# Fitting a nanobody to a PF13031 family protein

A tyrosine on a loop of the target sits among several side chains of the starting nanobody. The target is a PF13031 family protein from Bacteriovoracales, possibly just one domain of it. Every structure and binding outcome here is computed rather than measured.

Target: MTFRQITNVQKDINDNIIGVCNSGNYWSPRRATEVISDIKSGNYDYFVNVNGKKVDVLVKSNGGSEYLTTAPDNYSSNNLDNLPPC

Starting nanobody: EVQLVESGGGLVQPGGSLRLSCAASGRTSSLAEMGWFRQAPGQEREFVALILLRKGSTDYSDSAKGRFTISRDNAKNTVYLQMNSLKPEDTGVYFCAAQREGQDRPDYWGQGTQVTVSS

A model of the two together, with the target as the first chain:
């Protein structure tokens, strides 16, 4: 299993995460839909570094739409939103 | 250590096909994925295709999708890149790469094989 660190995100005009990146890595940039597929298939695990700790990136569903988040529930912050832009 | 040896490069006309091979030897049991990168003169090395060795799942760059196919021989530590509908833009040195389990990028590289697409 290969782990991939996300260091930056791309957002659309509505602040939805539509892409991720880690400059200098061959897979970067990668569309959010592809990251969702990678996680669901078990091909790759994605994480962010928060104060030196790995925090897993999860796929969640809202109203039939899938999205990426580090928040395990609605009361936790999403660390992806705090990453700088690609 | 792991050694990677590419073969199959050559000169081909636009629209033609080539099949590249990469034979891996040495401590290959630690490898998680193998793949292909290419480099044109004056350009940075770019990703082309990969295969996950445990699952056989594949991925491609946008420029390779629909034209190139990566595969492997289960009986050998060999990975292939079938390149169809070749264009002059595909010209470059093609490098085989391998990545060990737990690494975040390739840590073994071959010497490269030249692919030239020209009329």
């Amino acid at each position: 299993m290969t782990f991939r660190q996300i260091t930056n995100v791309q957002k659309d005009i509505n602040d939805n995460i539509i892409g991720v990146c880690n400059s200098g890595n061959y897979w970067s940039p990668r569309r959010a839909t592809e990251v969702i597929s990678d996680i669901k298939s078990g091909n790759y695990d994605y994480f962010v570094n928060v104060n030196g700790k790995k925090v897993d990136v999860l796929v969640k569903s809202n109203g039939g739409s899938e999205y990426l988040t580090t928040a395990p529930d609605n009361y936790s912050s999403n660390n992806l939103d705090n990453l700088p832009p690609c | 250590e792991v050694q990677l040896v590419e073969s199959g490069g050559g000169l081909v006309q636009p629209g033609g096909s080539l099949r590249l091979s990469c034979a891996a030897s040495g401590r290959t049991s630690s490898l998680a994925e193998m793949g292909w990168f290419r480099q044109a003169p004056g350009q940075e090395r770019e990703f082309v295709a990969l295969i996950l060795l445990r699952k056989g799942s594949t991925d491609y760059s946008d420029s390779a999708k629909g034209r190139f196919t990566i595969s492997r021989d289960n009986a050998k530590n060999t990975v292939y890149l079938q390149m169809n509908s070749l264009k002059p833009e595909d010209t470059g040195v093609y490098f085989c790469a391998a990545q060990r389990e737990g690494q975040d990028r390739p840590d073994y590289w071959g010497q490269g094989t030249q692919v030239t697409v020209s009329s």

Numbering runs sequentially along each chain, without an antibody scheme. That tyrosine is the target's Tyr26, flanked by the binder's Phe37, Phe47, Leu50 and Pro106 and hydrogen-bonded to its Glu33. Each step makes swaps in the best design so far and is judged against it.

## 1. K55I + S57V + G102R

With K55I + S57V + G102R, is predicted binding tightened or loosened? Greatly loosened, by the look of it.

In the binder's CDR2, Lys55 hydrogen-bonds to the backbone of target Ser41 and Gly42, and Ser57 to target Asn43. Isoleucine and valine side chains cannot do this, while arginine adds bulk near target Met1. The variant has no reliable pose, so the cause stays uncertain.

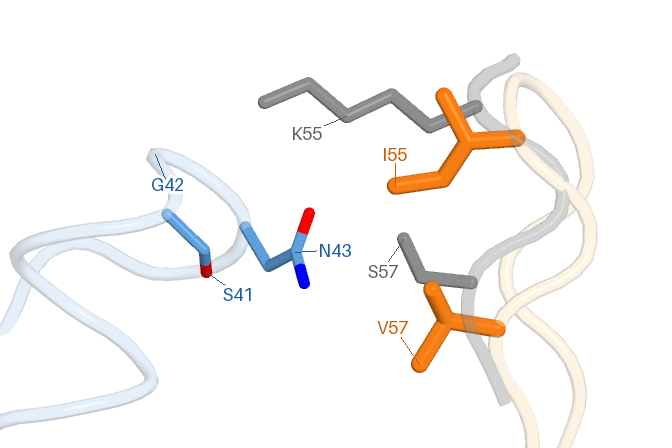
K55I and S57V near target Ser41, Gly42 and Asn43, with old side chains gray, new ones orange and target residues blue. In every panel, a dashed line is a polar contact in that particular model; the discussion ignores those that don't recur across predictions.

## 2. L50K + L52Q

Would you expect L50K + L52Q to hold the target more firmly than the best design so far does? No, far less firmly, by prediction.

The binder's Leu50 rests on target Tyr26, and Leu52 on target Asn43 and Tyr44. No convincing complex emerges, perhaps because charged and polar groups are costly to bury against those rings.

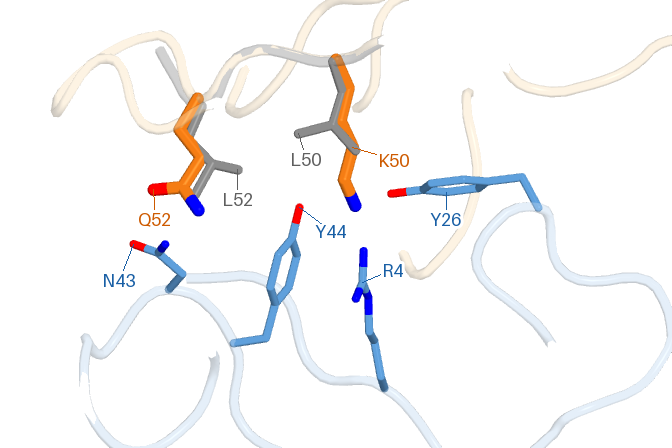
L50K and L52Q laid onto the earlier pose, near target Arg4, Tyr26, Asn43 and Tyr44.

## 3. D104P + R105D

Is modelled binding gained or reduced with D104P + R105D? Sharply reduced.

These CDR3 residues only graze the target, around Phe3, Gly24 and Asn25, yet the pose becomes uncertain. Such light contacts explain little, though proline may restrict the loop's shape.

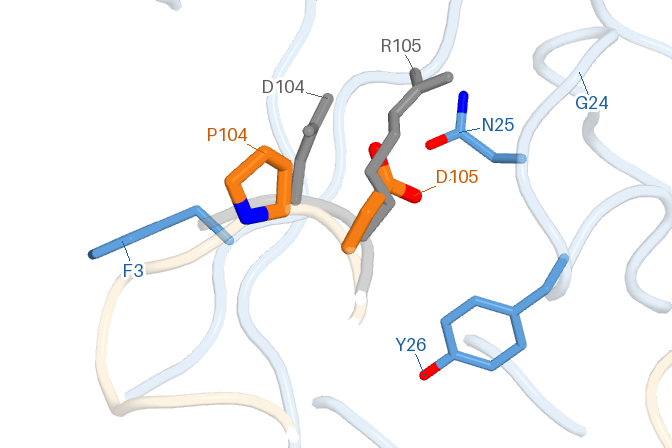
D104P and R105D near target Phe3, Gly24, Asn25 and Tyr26.

## 4. S57G + D104P

Would S57G + D104P hurt how this binder sticks? Yes, it is predicted to hurt badly.

Glycine lacks the hydroxyl that reaches target Asn43, and again no dependable pose appears. Proline recurs at binder position 104, but is never tested alone.

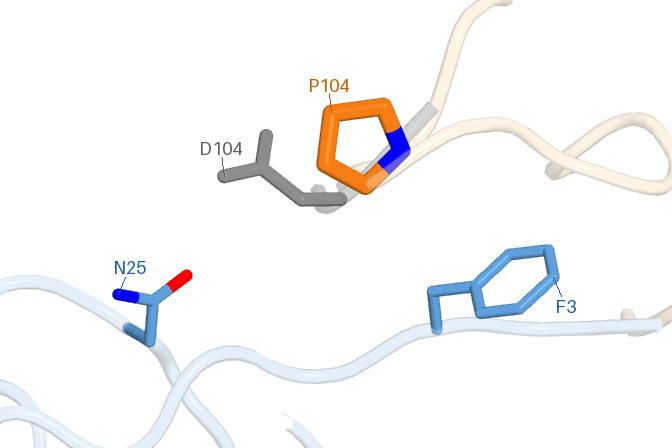
D104P near target Phe3 and Asn25.

## 5. Q99L + R105N

Would Q99L + R105N be worth keeping? Not especially; predicted binding barely changes.

The binder's Asn105 hydrogen-bonds to the backbone of target Gly24 and Tyr26, improving on arginine's glancing contact, while Leu99 stays peripheral. However, binder Pro106 loses its packing on Tyr26, so gains and losses may cancel. The starting design stays.

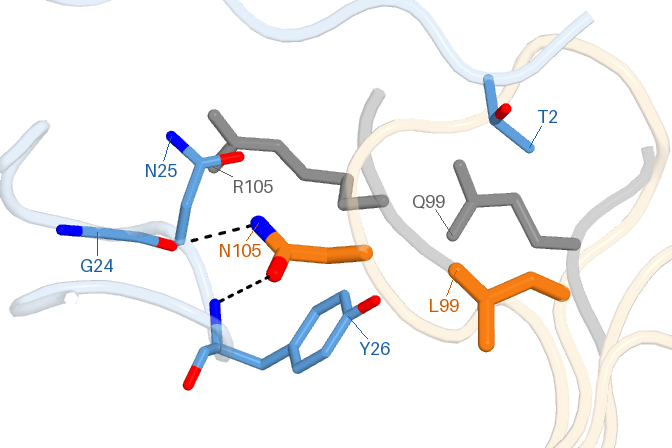
Q99L and R105N near target Thr2, Gly24, Asn25 and Tyr26.

## 6. L50V

Does L50V make this a better binder? Yes, a much better one in the prediction, and it is carried forward.

Where leucine packs against target Tyr26, valine only brushes Tyr26 and Tyr44. Binder Glu101 also loses its hydrogen bond to the backbone of target Met1. The contacts do not explain the gain; possibly a smaller hydrophobic side chain lets the surfaces settle together.

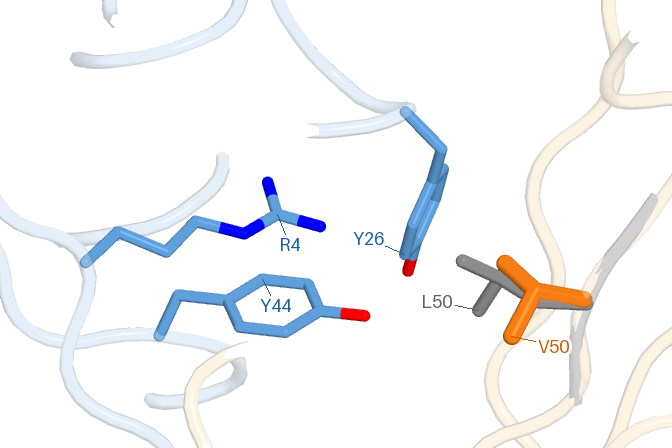
L50V near target Arg4, Tyr26 and Tyr44.

## 7. S57Y + D59E + P106F

Do S57Y + D59E + P106F tighten or loosen predicted binding? They tighten it, and all three are kept.

The binder's Tyr57 trades serine's hydrogen bond for packing on target Asn43 and Tyr44. Glu59, longer than aspartate, keeps the salt bridge to target Arg30 and reaches Arg4 too, though it nears the like-charged Asp38. Binder Phe106 takes over proline's contact with target Tyr26, which Val50 now packs against as well. Any of the swaps could contribute.

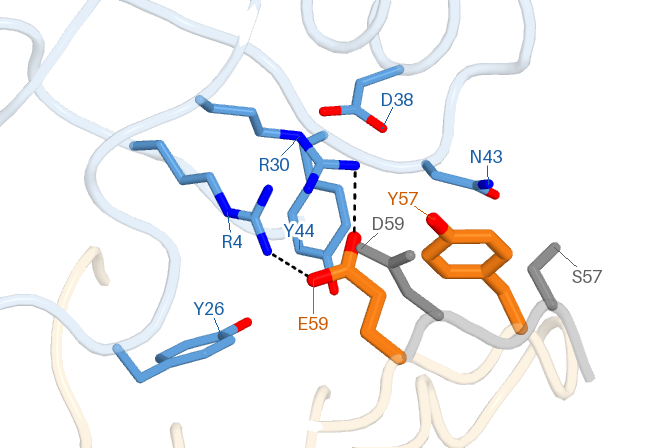
S57Y and D59E near target Arg4, Tyr26, Arg30, Asp38, Asn43 and Tyr44.

## 8. L52Y

What do you think: does L52Y leave the target more firmly bound? No, the model has it bound far less firmly.

The binder's Leu52 nestles against target Asn43 and Tyr44, and with tyrosine there no trustworthy pose remains. This lone swap suggests that the spot suits leucine's shape better than a broad, rigid ring.

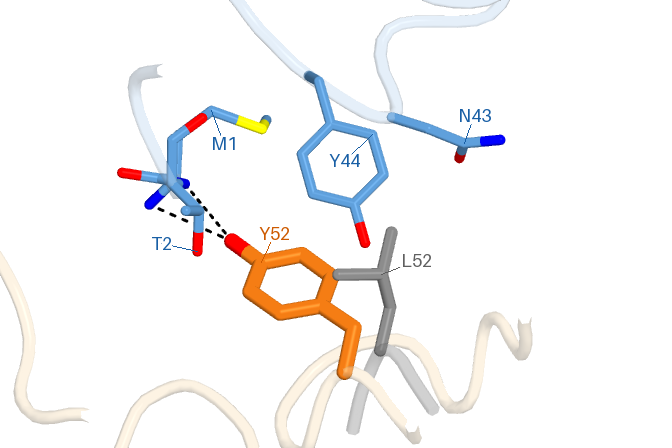
L52Y near target Met1, Thr2, Asn43 and Tyr44.

## 9. E33Q + K55Q

Is predicted binding gained or reduced with E33Q + K55Q? Gained, and both swaps are carried forward.

In CDR1, Gln33 keeps glutamate's hydrogen bonds to target Tyr26 and Tyr44, and its packing on Tyr44. Binder Gln55 gives up lysine's bond to the backbone of target Ser41, while binder Tyr57 gains one to target Arg30. A neutral amide may be easier to bury between the tyrosines, but the swaps are not separated.

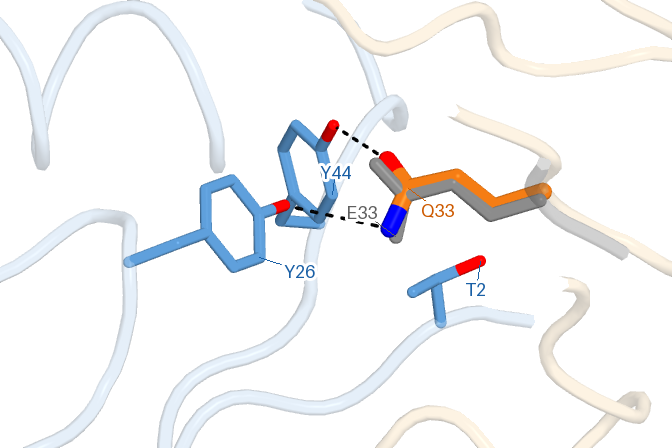
E33Q near target Thr2, Tyr26 and Tyr44.

## 10. D104Q

Would D104Q hurt the binder's hold? Yes, it is expected to, though not drastically.

The binder's Asp104 by now lies against target Phe3 and Phe47, and glutamine does the same. The contacts leave the decline unexplained; aspartate's shorter reach or its charge may matter.

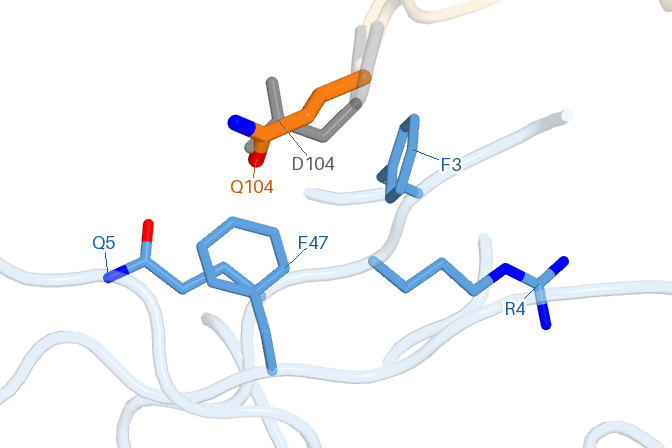
D104Q near target Phe3, Arg4, Gln5 and Phe47.

## 11. Y57V + D104N

If Y57V + D104N were adopted, would they be worth keeping? No, predicted binding declines steeply.

The binder's Val57 merely skims target Asn43, losing tyrosine's packing on Asn43 and Tyr44 and its hydrogen bond to Arg30. Binder Asn104 still meets the target's phenylalanines. The missing ring is the visible loss, though removing aspartate's charge may also cost something.

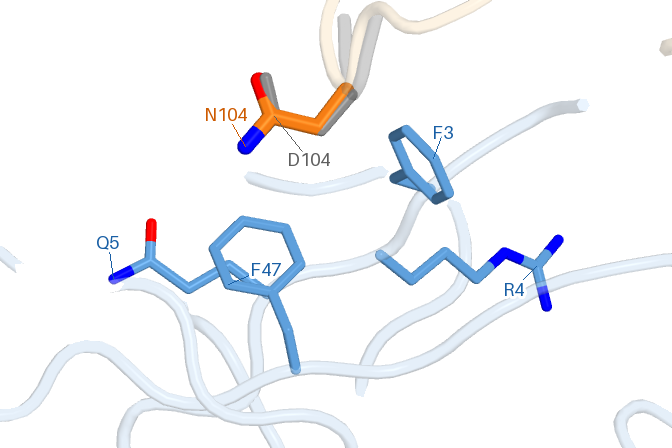
D104N near target Phe3, Arg4, Gln5 and Phe47.

## 12. E59K

Does E59K make a better binder? No, a far worse one, as modelled.

The binder's Glu59 pairs with target Arg4 and Arg30. Lysine brings a positive charge to those positive partners, and repulsion plausibly explains why no credible pose is found.

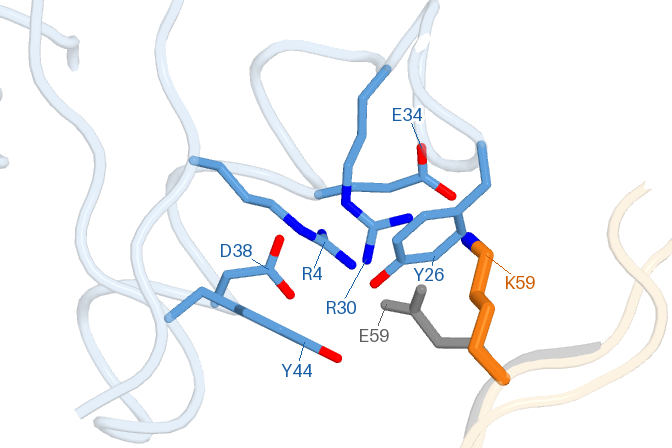
E59K laid onto the earlier pose, near target Arg4, Tyr26, Arg30, Glu34, Asp38 and Tyr44.

## 13. L52F + G102D + F106L

With L52F + G102D + F106L, is the predicted grip tightened or loosened? Loosened, and by a lot.

Binder position 52 again receives a ring, and position 106 loses the ring that meets target Tyr26. Binder Gly102, whose backbone hydrogen-bonds to that of target Met1, becomes less flexible. With no settled pose, these effects cannot be untangled.

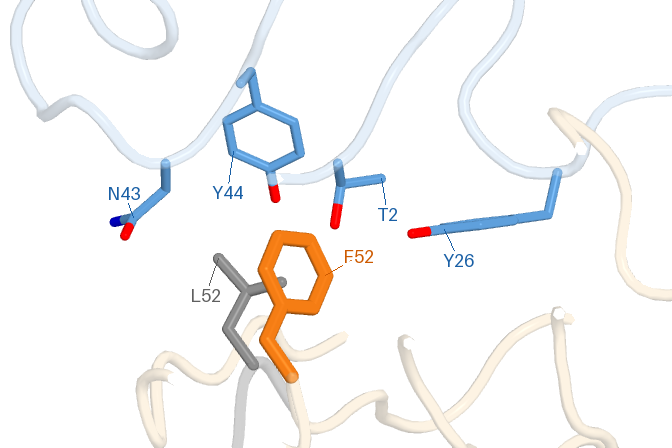
L52F near target Thr2, Tyr26, Asn43 and Tyr44.

## 14. L52M + Q99N

Do you suppose L52M + Q99N binds more firmly than the best design so far? No, it is computed to bind much less firmly.

The binder's Met52 still packs on target Asn43 and Tyr44, while Asn99 loses glutamine's faint contact. Binder Glu59 gains contact with Tyr44, but hydrogen bonds from binder Tyr57 to target Arg30 and binder Glu101 to target Met1 disappear. The swaps seem to unsettle their neighbours.

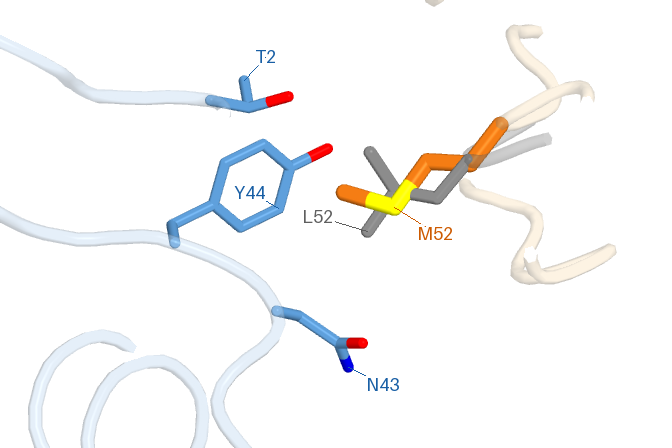
L52M near target Thr2, Asn43 and Tyr44.

## 15. V50L + E59A

Is binding gained or reduced with V50L + E59A? Heavily reduced, the prediction says.

The binder's Ala59 cannot form salt bridges with target Arg4 and Arg30, and binder Tyr57 loses its hold on target Arg30 and Tyr44. Leucine returns to position 50 and packs on target Tyr26, but step 6 already favors valine there. Both swaps may hurt.

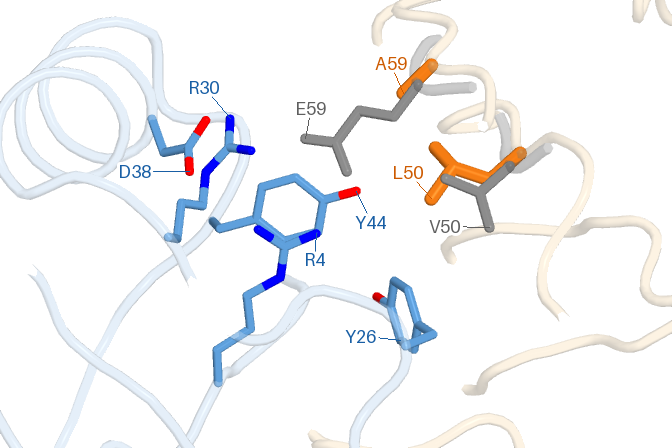
V50L and E59A near target Arg4, Tyr26, Arg30, Asp38 and Tyr44.

## 16. L52W + G102M + D104V

Would L52W + G102M + D104V hurt binding? Yes, the predicted harm is severe.

Tryptophan puts a still larger ring beside target Asn43 and Tyr44. The other swaps alter the CDR3 stretch running along target Met1 and Phe3. Crowding is plausible, but there is no reliable pose to confirm it.

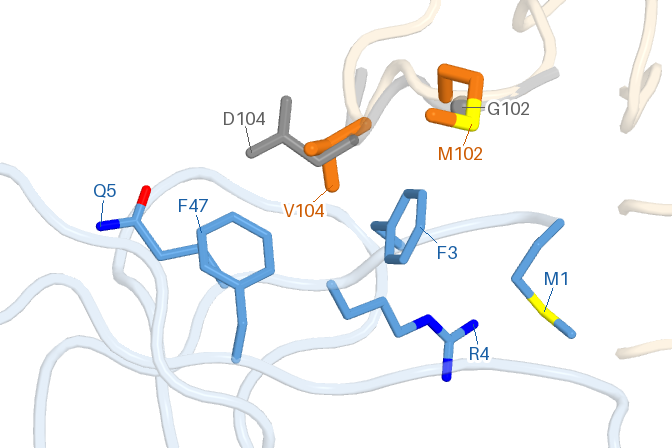
G102M and D104V laid onto the earlier pose, near target Met1, Phe3, Arg4, Gln5 and Phe47.

## 17. E59Y + Q99H + F106V

Would E59Y + Q99H + F106V be worth adopting? No, modelled binding falls a long way.

Tyrosine removes the charge facing target Arg4 and Arg30, valine offers target Tyr26 less surface, and histidine replaces a marginal contact. The pose becomes uncertain, consistent with other losses of the binder's Glu59, though that swap is not isolated.

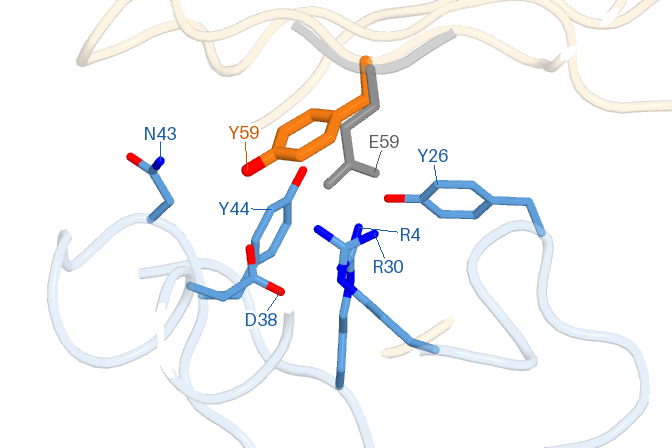
E59Y laid onto the earlier pose, near target Arg4, Tyr26, Arg30, Asp38, Asn43 and Tyr44.

## 18. Q55N + Q99Y

Does Q55N + Q99Y improve this binder? No, it is predicted to be much worse.

Both positions gain contact: binder Asn55 hydrogen-bonds to target Asn43, and binder Tyr99 packs on target Thr2. Yet binder Gln33 loses its packing on target Tyr44, and binder Tyr57 its bond to target Arg30. New contacts at the rim may come at the centre's expense.

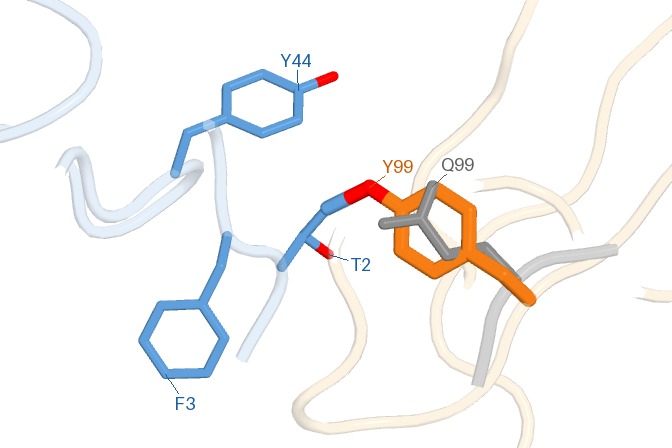
Q99Y near target Thr2, Phe3 and Tyr44.

## 19. Q33E + Y57S + E59D

With Q33E + Y57S + E59D, is predicted binding tightened or loosened? Markedly loosened, it appears.

These swaps restore starting residues. The binder's Glu33 keeps glutamine's contacts, but Ser57 offers only a hydrogen bond to target Asn43, and Asp59 reaches target Arg30 without Arg4. The result supports the replaced residues as a group.

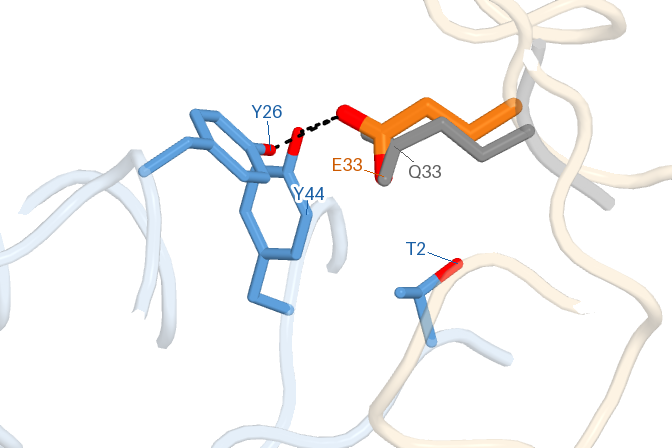
Q33E near target Thr2, Tyr26 and Tyr44.

## What this target wants

The best design overall comes from step 9 and carries E33Q + L50V + K55Q + S57Y + D59E + P106F. Its modelled interface is confident, and it is predicted to bind far better than the start.

Final nanobody: EVQLVESGGGLVQPGGSLRLSCAASGRTSSLAQMGWFRQAPGQEREFVAVILLRQGYTEYSDSAKGRFTISRDNAKNTVYLQMNSLKPEDTGVYFCAAQREGQDRFDYWGQGTQVTVSS

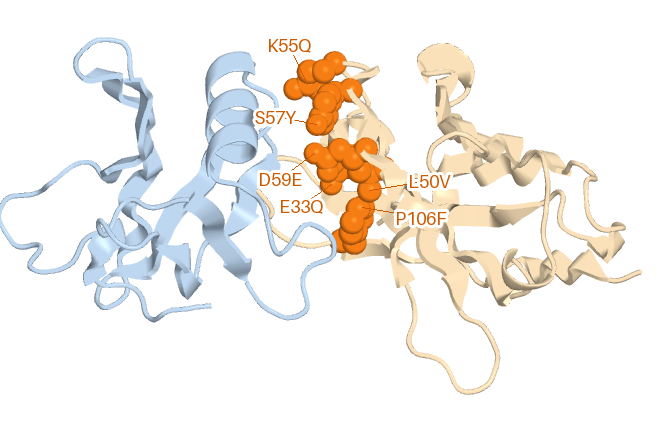
The whole final complex, with the target pale blue, the binder pale orange and side chains that differ from the start as orange spheres.

The predictions favor a hydrophobic cradle for target Tyr26, built from the binder's Phe37, Phe47, Phe106 and a small Val50. Binder Gln33 supplies hydrogen bonds to target Tyr26 and Tyr44, while Leu52 and Tyr57 cover target Asn43 and Tyr44. Position 59 appears to need an acid long enough to reach both target Arg4 and Arg30. In CDR3, the favored design pairs the backbone of Gly102 and Gln103 with target Met1 and Phe3, and keeps Asp104 against target Phe3 and Phe47.

The clearest things to avoid are lysine at binder position 59, tyrosine at 52 and glutamine at 104, each predicted to weaken binding on its own. Every other variant replacing Leu52 or Asp104 also fares worse, though always alongside other swaps. Extra contacts alone are a poor guide, since the predictions seem to reward the fit around the target's tyrosines and arginines.